A lone tryptophan stands out in this site on a DUF2480 family protein from Bacteroidota. It sits in a helix beside two loops that mix hydrophobic and charged side chains, and the binder facing it was a helical minibinder of 81 residues. All structures here were modelled, and every stated effect on binding came from calculation rather than measurement.

Target sequence: MFINKVENTGILALDLIDFKSNLAIQSFDIKTLLYREAIVKEKEFREALTAVDWSAFRNQAVAINCSVDAIIPPWVYMTLAEKLHPVAAYYDFKTVEALEIDLWIQALQAMDLSHFQQQKVVIRARPNIPASLYMLATERLIPIVQTLMYGEVGMAKVIFKKGKV

Starting binder: MSSEGLNPEEREALRRFQEEDGDFLEAALLELRSSDDRARIARLVISQLRLMFEAEGGRYPAEVQARVIERIEAELARLSR

Structure prediction before any mutation:
Amino acid sequence: MFINKVENTGILALDLIDFKSNLAIQSFDIKTLLYREAIVKEKEFREALTAVDWSAFRNQAVAINCSVDAIIPPWVYMTLAEKLHPVAAYYDFKTVEALEIDLWIQALQAMDLSHFQQQKVVIRARPNIPASLYMLATERLIPIVQTLMYGEVGMAKVIFKKGKV
Amino acid sequence: MSSEGLNPEEREALRRFQEEDGDFLEAALLELRSSDDRARIARLVISQLRLMFEAEGGRYPAEVQARVIERIEAELARLSR
């Protein structure tokens, strides 16, 4: 988590790439626990669940998915969460890509913003930043900053200025 | 599901289905009620039930299998009115 001062202007830079998680993300496909790769049968499912080496997910993010068109009773998701809770750093029923965005969002949500109070802040232009991160940063910063900008110092686009109203 | 018209063997099998696979049926009915494509969901559920009944090697008499499948078909018909 990085807060950078821009030396000659009193403008602080926020670089959203710094919130990208370095947590390893593993995929887990529910299909592997299904009877004939199609059906949840509780006894067989619970036996298969017990046979998984859950410690392999220690301190990782786990993206749970189902690659077959199956009816999954809701209690199945609860049993997966129960197994992952003591070992995984994060888990959810999502694609790997969506889970990565979740982690990015969570890091930005957890940032201590007190250093931005009444400051002029520029959010750096970077390729491949999910749109939701720009929106979240804006949501979190508008209540507390003097000015919010996008781009680079000297070439920044003003998004918000604290009003005189 | 009603047990009316079932012989004792069929009643026991229906009770066993409810005990062992009733949660699958309830999840299927919930999915059917919330779906934008109910006909597709009904076909998927019936296909999965038939796969399960085949794999169980005759544990479920034909009348019980029919009763369970009829439950899905009836719910689809009810939701389509």
């Amino acid at each position: 988590m990085f807060i950078n001062k821009v030396e000659n202007t009193g403008i602080l830079a926020l670089d959203l790439i710094d919130f990208k998680s370095n947590l390893a993300i593993q995929s887990f496909d529910i299909k592997t626990l299904l009877y004939r790769e199609a059906i949840v049968k509780e006894k067989e499912f619970r036996e298969a669940l017990t046979a998984v080496d859950w410690s392999a997910f220690r301190n990782q993010a786990v993206a749970i998915n189902c690659s077959v068109d199956a009816i999954i009773p809701p209690w199945v998701y609860m049993t997966l969460a129960e197994k992952l809770h003591p070992v995984a750093a994060y888990y959810d029923f999502k694609t790997v890509e969506a889970l990565e965005i979740d982690l990015w969002i969570q890091a930005l949500q957890a940032m201590d913003l007190s250093h931005f109070q009444q400051q002029k802040v520029v959010i750096r232009a970077r390729p491949n930043i999910p749109a939701s991160l720009y929106m979240l940063a804006t949501e979190r910063l508008i209540p507390i900053v003097q000015t919010l900008m996008y781009g680079e110092v000297g070439m920044a686009k003003v998004i918000f200025k604290k009003g005189k109203v | 599901m009603s047990s009316e018209g079932l012989n004792p063997e069929e009643r026991e099998a229906l009770r066993r289905f409810q005990e062992e696979d009733g949660d699958f049926l309830e999840a299927a009915l919930l999915e059917l009620r919330s779906s934008d494509d109910r006909a597709r969901i009904a076909r998927l559920v019936i296909s999965q039930l038939r796969l399960m009944f085949e794999a169980e090697g005759g544990r479920y008499p034909a009348e019980v299998q029919a009763r369970v499948i009829e439950r899905i078909e009836a719910e689809l018909a009810r939701l389509s009115r």

In the starting model, the binder's first helix placed D23 against target W75, A27 against P73, and F24 and E31 against I71. From the second helix, L44 and V45 also met target I71, while Q48 and M52 met I39 and A55 lay against Y35 and R36. Two salt bridges joined binder R40 to target D69 and binder E56 to target K41. Each mutant was made from the running best, initially this design, and compared with it.

## Mutant 1: Q48Y

Q48Y was predicted to be deleterious. In the binder's second helix, Q48 had rested on target I39 and hydrogen-bonded to the backbone of A38 and D69, bridging the two loops. The tyrosine mutant could not be placed on the target with confidence, so its contacts were unknown. A rigid aromatic ring may have been too bulky for a spot so near the target's backbone. The starting design remained the running best.

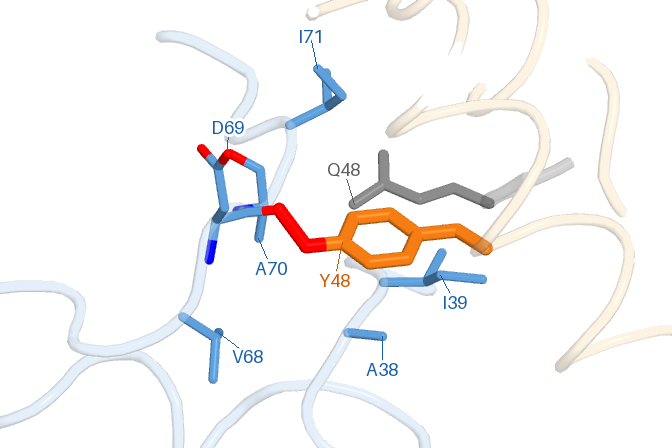
Binder replacement Q48Y near target A38, I39, D69 and I71, with the old side chain in gray, the new one in orange and target residues in blue. These views use one predicted model apiece and draw its polar contacts as dashes; a bond that most other predictions lack is treated as absent in the text.

## Mutant 2: D23E+V45A+A55K+E56D

The prediction for D23E+V45A+A55K+E56D was deleterious, and the set was dropped. Binder D23 had hydrogen-bonded to target W75, V45 had touched I71, A55 had adjoined Y35 and R36, and E56 had paired with K41. No reliable model of the new complex emerged. A lysine near target R36 could have been repelled, and a shorter acid might have fallen short of K41, but no single replacement could be blamed.

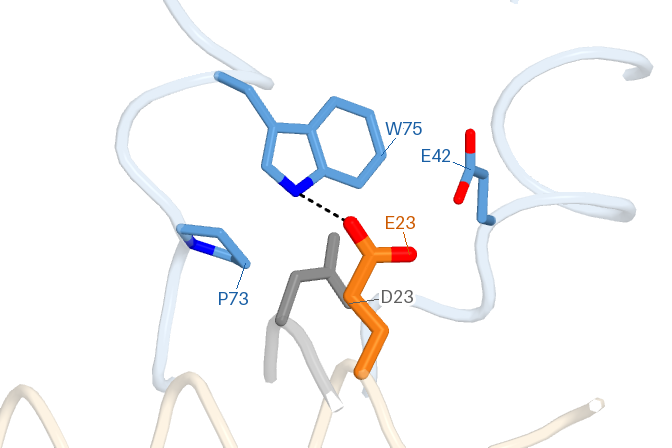
Binder replacement D23E with target E42, P73 and W75.

## Mutant 3: R40M

Modelling found R40M deleterious as well. Methionine kept a long side chain at this second-helix position but lacked the charge that had paired binder R40 with target D69. The mutant's placement was uncertain. Losing the salt bridge was one possible cause, though an exposed hydrophobic group could equally have suited this polar spot poorly. Arginine stayed.

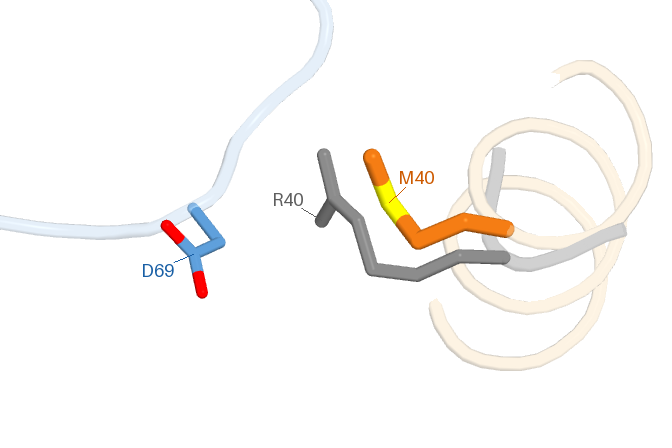
Binder replacement R40M with target D69.

## Mutant 4: F24W

F24W was predicted to be beneficial. From the binder's first helix, phenylalanine had reached only target I71, whereas tryptophan kept that contact and extended to I39 and V40. Its larger ring system thus spanned both target loops, and probably helped by covering more of their hydrophobic surface. This mutant became the running best.

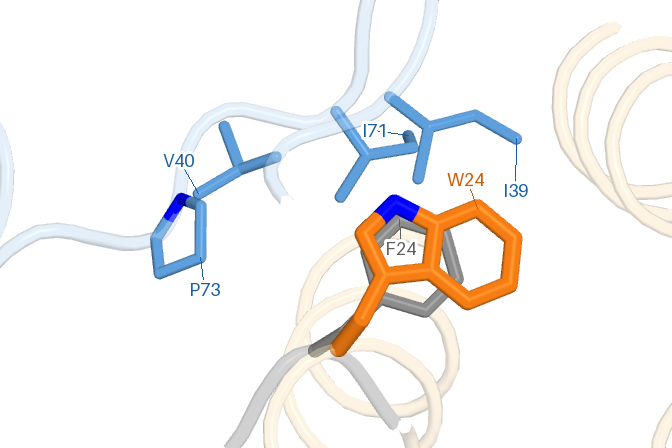
Binder replacement F24W among target I39, V40, I71 and P73.

## Mutant 5: Q48E

Q48E came out as strongly deleterious in the prediction, and no trustworthy binding geometry was found. Glutamate has nearly the shape of glutamine, but cannot donate hydrogen bonds to backbone carbonyls as an amide can. Where binder Q48 had met the backbone of target A38 and D69, it would have put a partly buried negative charge close to the acidic D69. That mismatch plausibly explained the loss, and the replacement was discarded.

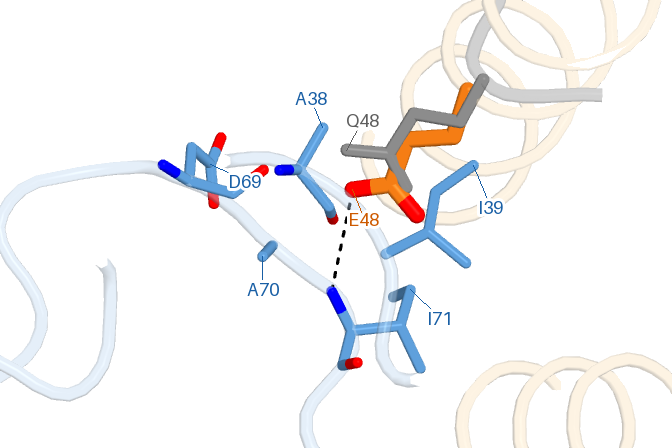
Binder replacement Q48E with target A38, I39, D69, A70 and I71.

## Mutant 6: W24V

Shrinking the tryptophan through W24V was predicted to be deleterious. Valine touched target I39 and K41 but no longer reached V40 or I71, and binder A27 came away from P73. Gains elsewhere, including a hydrogen bond from binder D23 to the backbone of target E42, did not compensate. With phenylalanine and valine both behind tryptophan, the position appeared to need a side chain broad enough to cover both loops. W24 was retained.

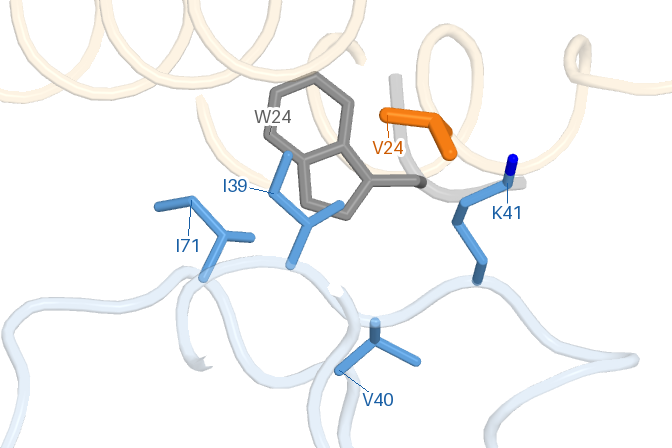
Binder replacement W24V with target I39, V40, K41 and I71.

## Mutant 7: A27Q+R40K+L44V+Q48W

For A27Q+R40K+L44V+Q48W, the computed effect was strongly deleterious. The set altered binder A27 against target P73, both R40 and L44 at D69, and Q48 between the loops. The resulting model was too uncertain to show what replaced those contacts. Crowding by tryptophan at position 48 would have agreed with the tyrosine result, but the other replacements could also have contributed. None was carried forward.

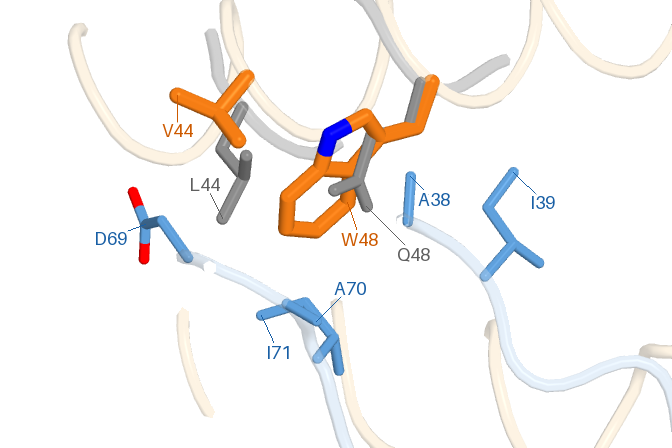
Binder replacements Q48W and L44V with target A38, I39, D69, A70 and I71.

## Mutant 8: Q48S

Q48S was predicted to be strongly beneficial. Serine gave up both of glutamine's hydrogen bonds to the target backbone while staying in contact with I39. Around it, binder W24 gained a hydrogen bond to the backbone of target I71, L44 reached A70, and M52 met I39.

A small, uncharged side chain seemingly let the neighbouring residues settle more closely on the target. That reading also fitted the poor showing of tyrosine and glutamate, and implied that glutamine's hydrogen bonds had been worth less than the room it occupied. The mutant took over as the running best.

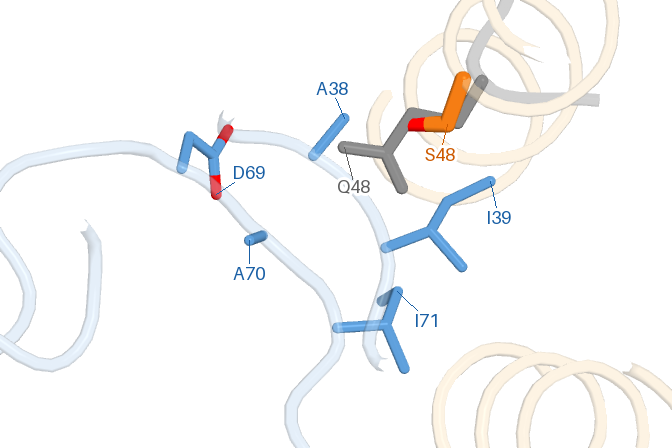
Binder replacement Q48S with target A38, I39, D69, A70 and I71.

## Mutant 9: D23S

The calculation rated D23S deleterious. In the first helix, aspartate had lain against target W75 and hydrogen-bonded to it, while serine bonded to E42 instead and left W75. Binder W24 also lost its contact with V40 and its bond to the I71 backbone, and E31 parted from I71. Removing an acid near target E42 might have looked helpful, but in this setting the loosened hold on W75 and around W24 apparently mattered more. The running best kept D23.

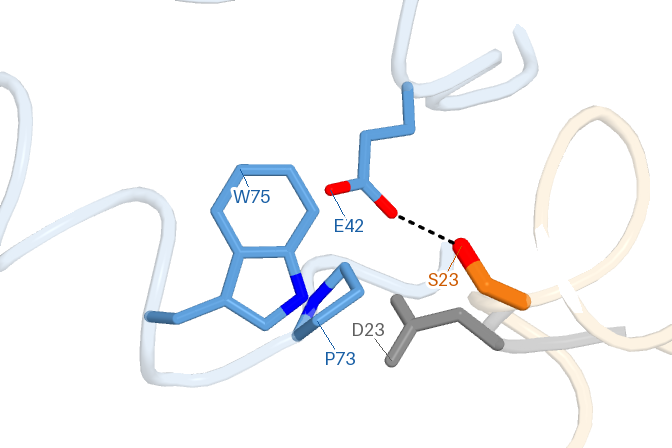
Binder replacement D23S with target E42, P73 and W75.

## Mutant 10: D21Q

D21Q was predicted to be deleterious and was not kept. Binder D21, also in the first helix, had formed a salt bridge with target K41, whereas glutamine only grazed V40 and K41. Binder W24 traded V40 for P73, and M52 and E56 lost their contacts with Y35, although A55 gained one. The likely trouble was that glutamine surrendered an interaction without supplying a firm one of its own.

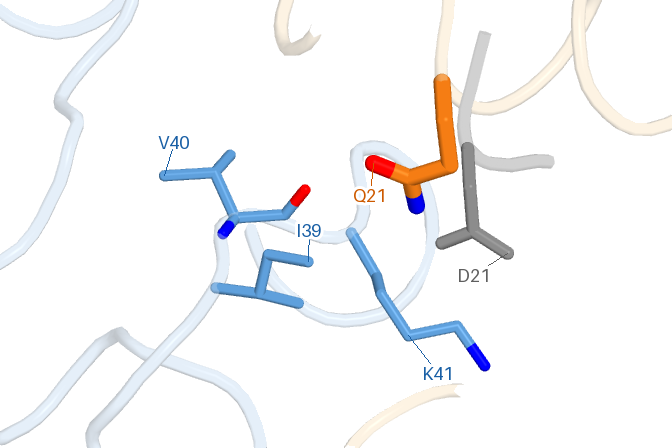
Binder replacement D21Q with target I39, V40 and K41.

## Mutant 11: R81Q

The predicted effect of R81Q was neutral. This was the binder's last residue, outside the helices, and neither arginine nor glutamine made a lasting contact with the target. Removing a charge there had little evident bearing on the interface, and the running best was unchanged.

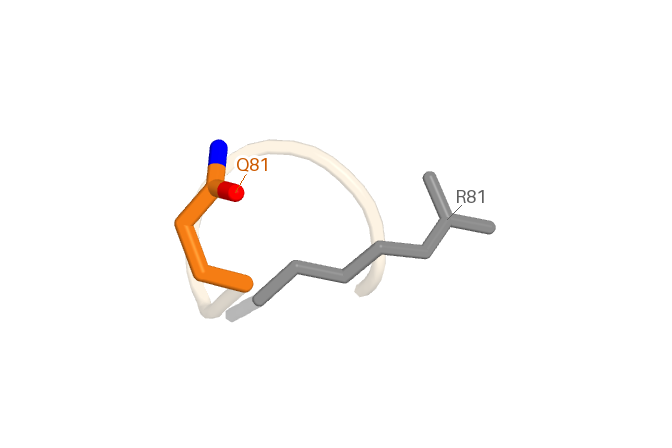
Binder replacement R81Q, with no target residue near enough to be drawn.

## Mutant 12: S3A+D21V+D23S+V45A

Together, S3A+D21V+D23S+V45A were predicted to be beneficial. Binder V21 exchanged the salt bridge to target K41 for a hydrophobic contact with I39. S23 now hydrogen-bonded to both E42 and W75 while resting against the tryptophan. Nearby, binder E20 gained a backbone-to-backbone hydrogen bond with target E42 and another bond to the backbone of K43, despite approaching the like-charged E44.

Position 3 stayed off the interface, and A45 only brushed target I71. Some contacts lapsed, namely binder E31 with I71, S48 with I39 and M52 with K41. A better seating of the first helix may have outweighed these losses, but no one replacement could be credited. D23S had been unfavorable alone, so its effect seemed to depend on its neighbours. The whole set entered the running best.

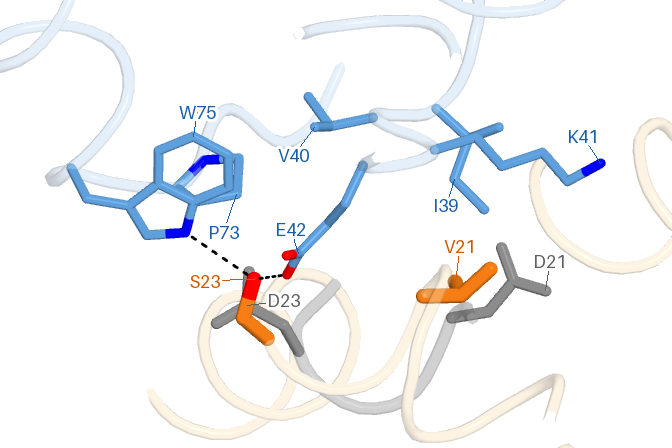
Binder replacements D23S and D21V with target I39, V40, K41, E42, P73 and W75.

## Mutant 13: R40N

R40N registered as neutral in the prediction. Asparagine lost the salt bridge to target D69 and found no stable contact in its place, so the bridge appeared dispensable in this design. The earlier cost of methionine might have reflected its hydrophobicity or the different binder it was tried in, and the contacts did not settle which. With nothing gained, R40 remained.

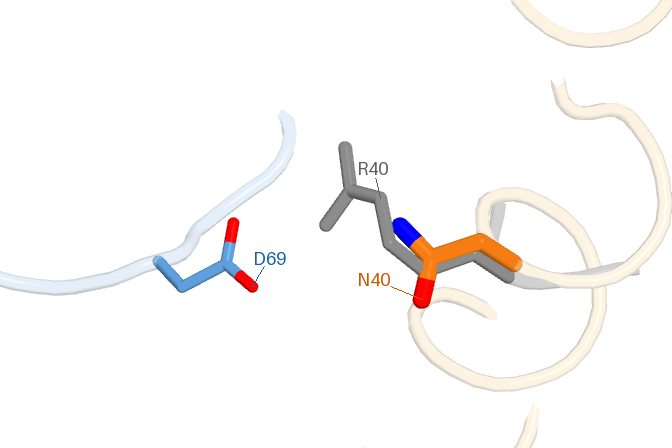
Binder replacement R40N with target D69.

## Mutant 14: E19K

Reversing a charge with E19K was predicted to be neutral. Glutamate and lysine at this first-helix position each made only glancing contact with target E42. Lysine might have been expected to pair with that acid, but no salt bridge appeared, presumably because the position was too peripheral. The replacement was not adopted.

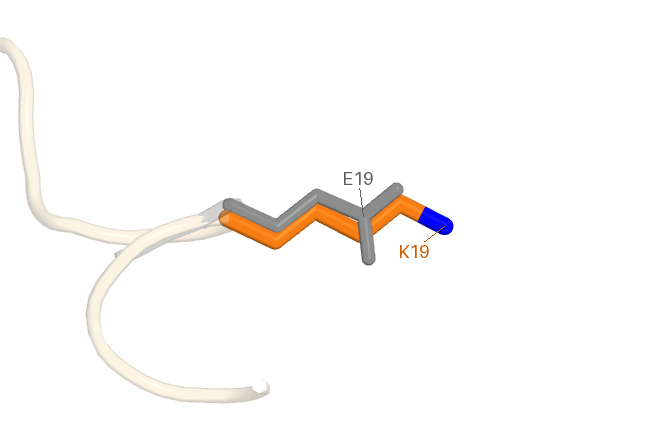
Binder replacement E19K, with no target residue close enough to be shown.

## Mutant 15: E20Q+V21M+S23Y+L49F

A strongly deleterious effect was computed for E20Q+V21M+S23Y+L49F. Binder Q20 held none of glutamate's contacts with target K41, E42 and K43, and M21 left I39 to skim V40. Y23 still leaned on W75 but made neither of serine's hydrogen bonds. F49 lost leucine's faint touch on I39, and binder A28 separated from I71.

Even a main-chain hydrogen bond vanished, which suggested that the first helix had shifted, perhaps pushed by the bulkier side chains. The individual contributions could not be separated, and the running best stood.

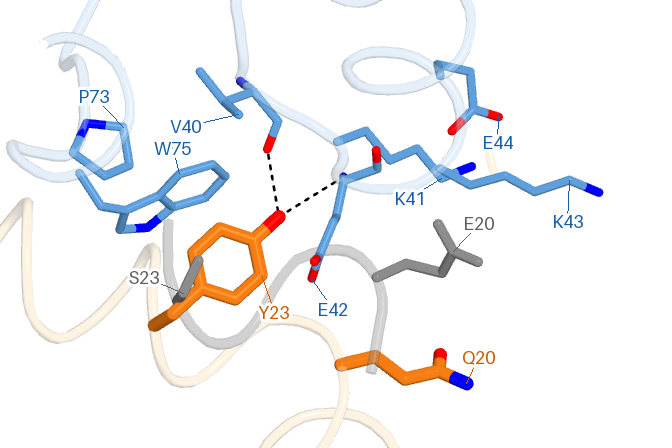
Binder replacements S23Y and E20Q with target V40, K41, E42, K43, E44, P73 and W75.

## Mutant 16: V21L

V21L was predicted to be neutral. Leucine preserved valine's contact with target I39 and added K41. Binder S48 regained I39, but W24 lost V40, and these changes may have cancelled out. Either branched hydrophobic residue seemed acceptable here, and valine was kept.

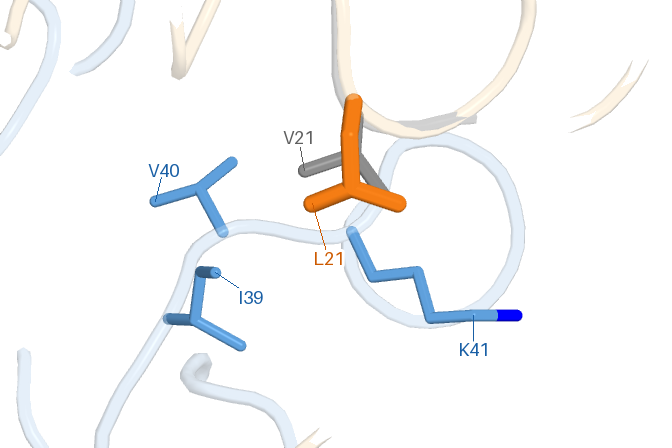
Binder replacement V21L with target I39, V40 and K41.

## What the target favored

The best design overall was mutant 12, which carried S3A+D21V+D23S+F24W+V45A+Q48S. It had a confidently modelled interface and was predicted to bind far better than the starting design.

Final binder: MSAEGLNPEEREALRRFQEEVGSWLEAALLELRSSDDRARIARLAISSLRLMFEAEGGRYPAEVQARVIERIEAELARLSR

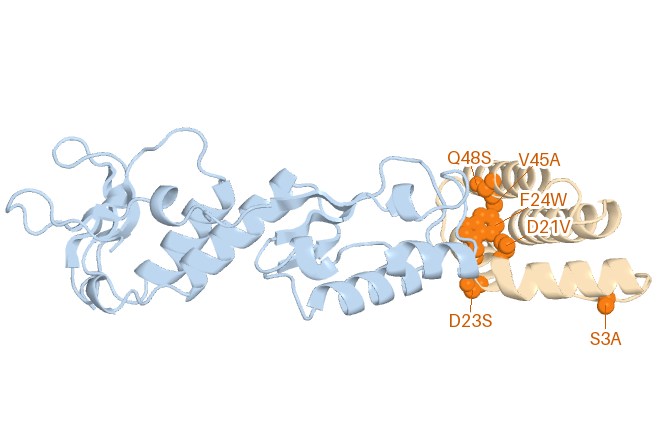
The final complex, with the target in pale blue, the binder in pale orange and side chains that differ from the start as orange spheres.

The predictions favored covering the hydrophobic patch formed by target I39, V40, I71 and P73. Tryptophan at binder position 24 touched all four and hydrogen-bonded to the I71 backbone, with V21, A27, A28, L44 and M52 making the surrounding contacts. The largest single-replacement gain came from position 48, where a small, uncharged serine ended up against target A38.

At the helical side of the site, the favored arrangement had binder S23 bonding to target E42 and W75 and E20 engaging the backbone of E42 and K43, though this arose only from combined replacements. Position 21 accepted valine or leucine against I39. On the other side, binder L51, M52 and A55 covered target Y35 and R36, and E56 bonded to Y35 and K41, but none of these was tested alone. Position 40 tolerated arginine or asparagine, while the charge changes at 19 and 81 made little difference.

The predictions argued against bulk or negative charge at binder position 48, a smaller side chain at 24, and, more tentatively, methionine at 40. They also disfavored giving up the contact with target W75, or the salt bridge from position 21 without a hydrophobic contact in return.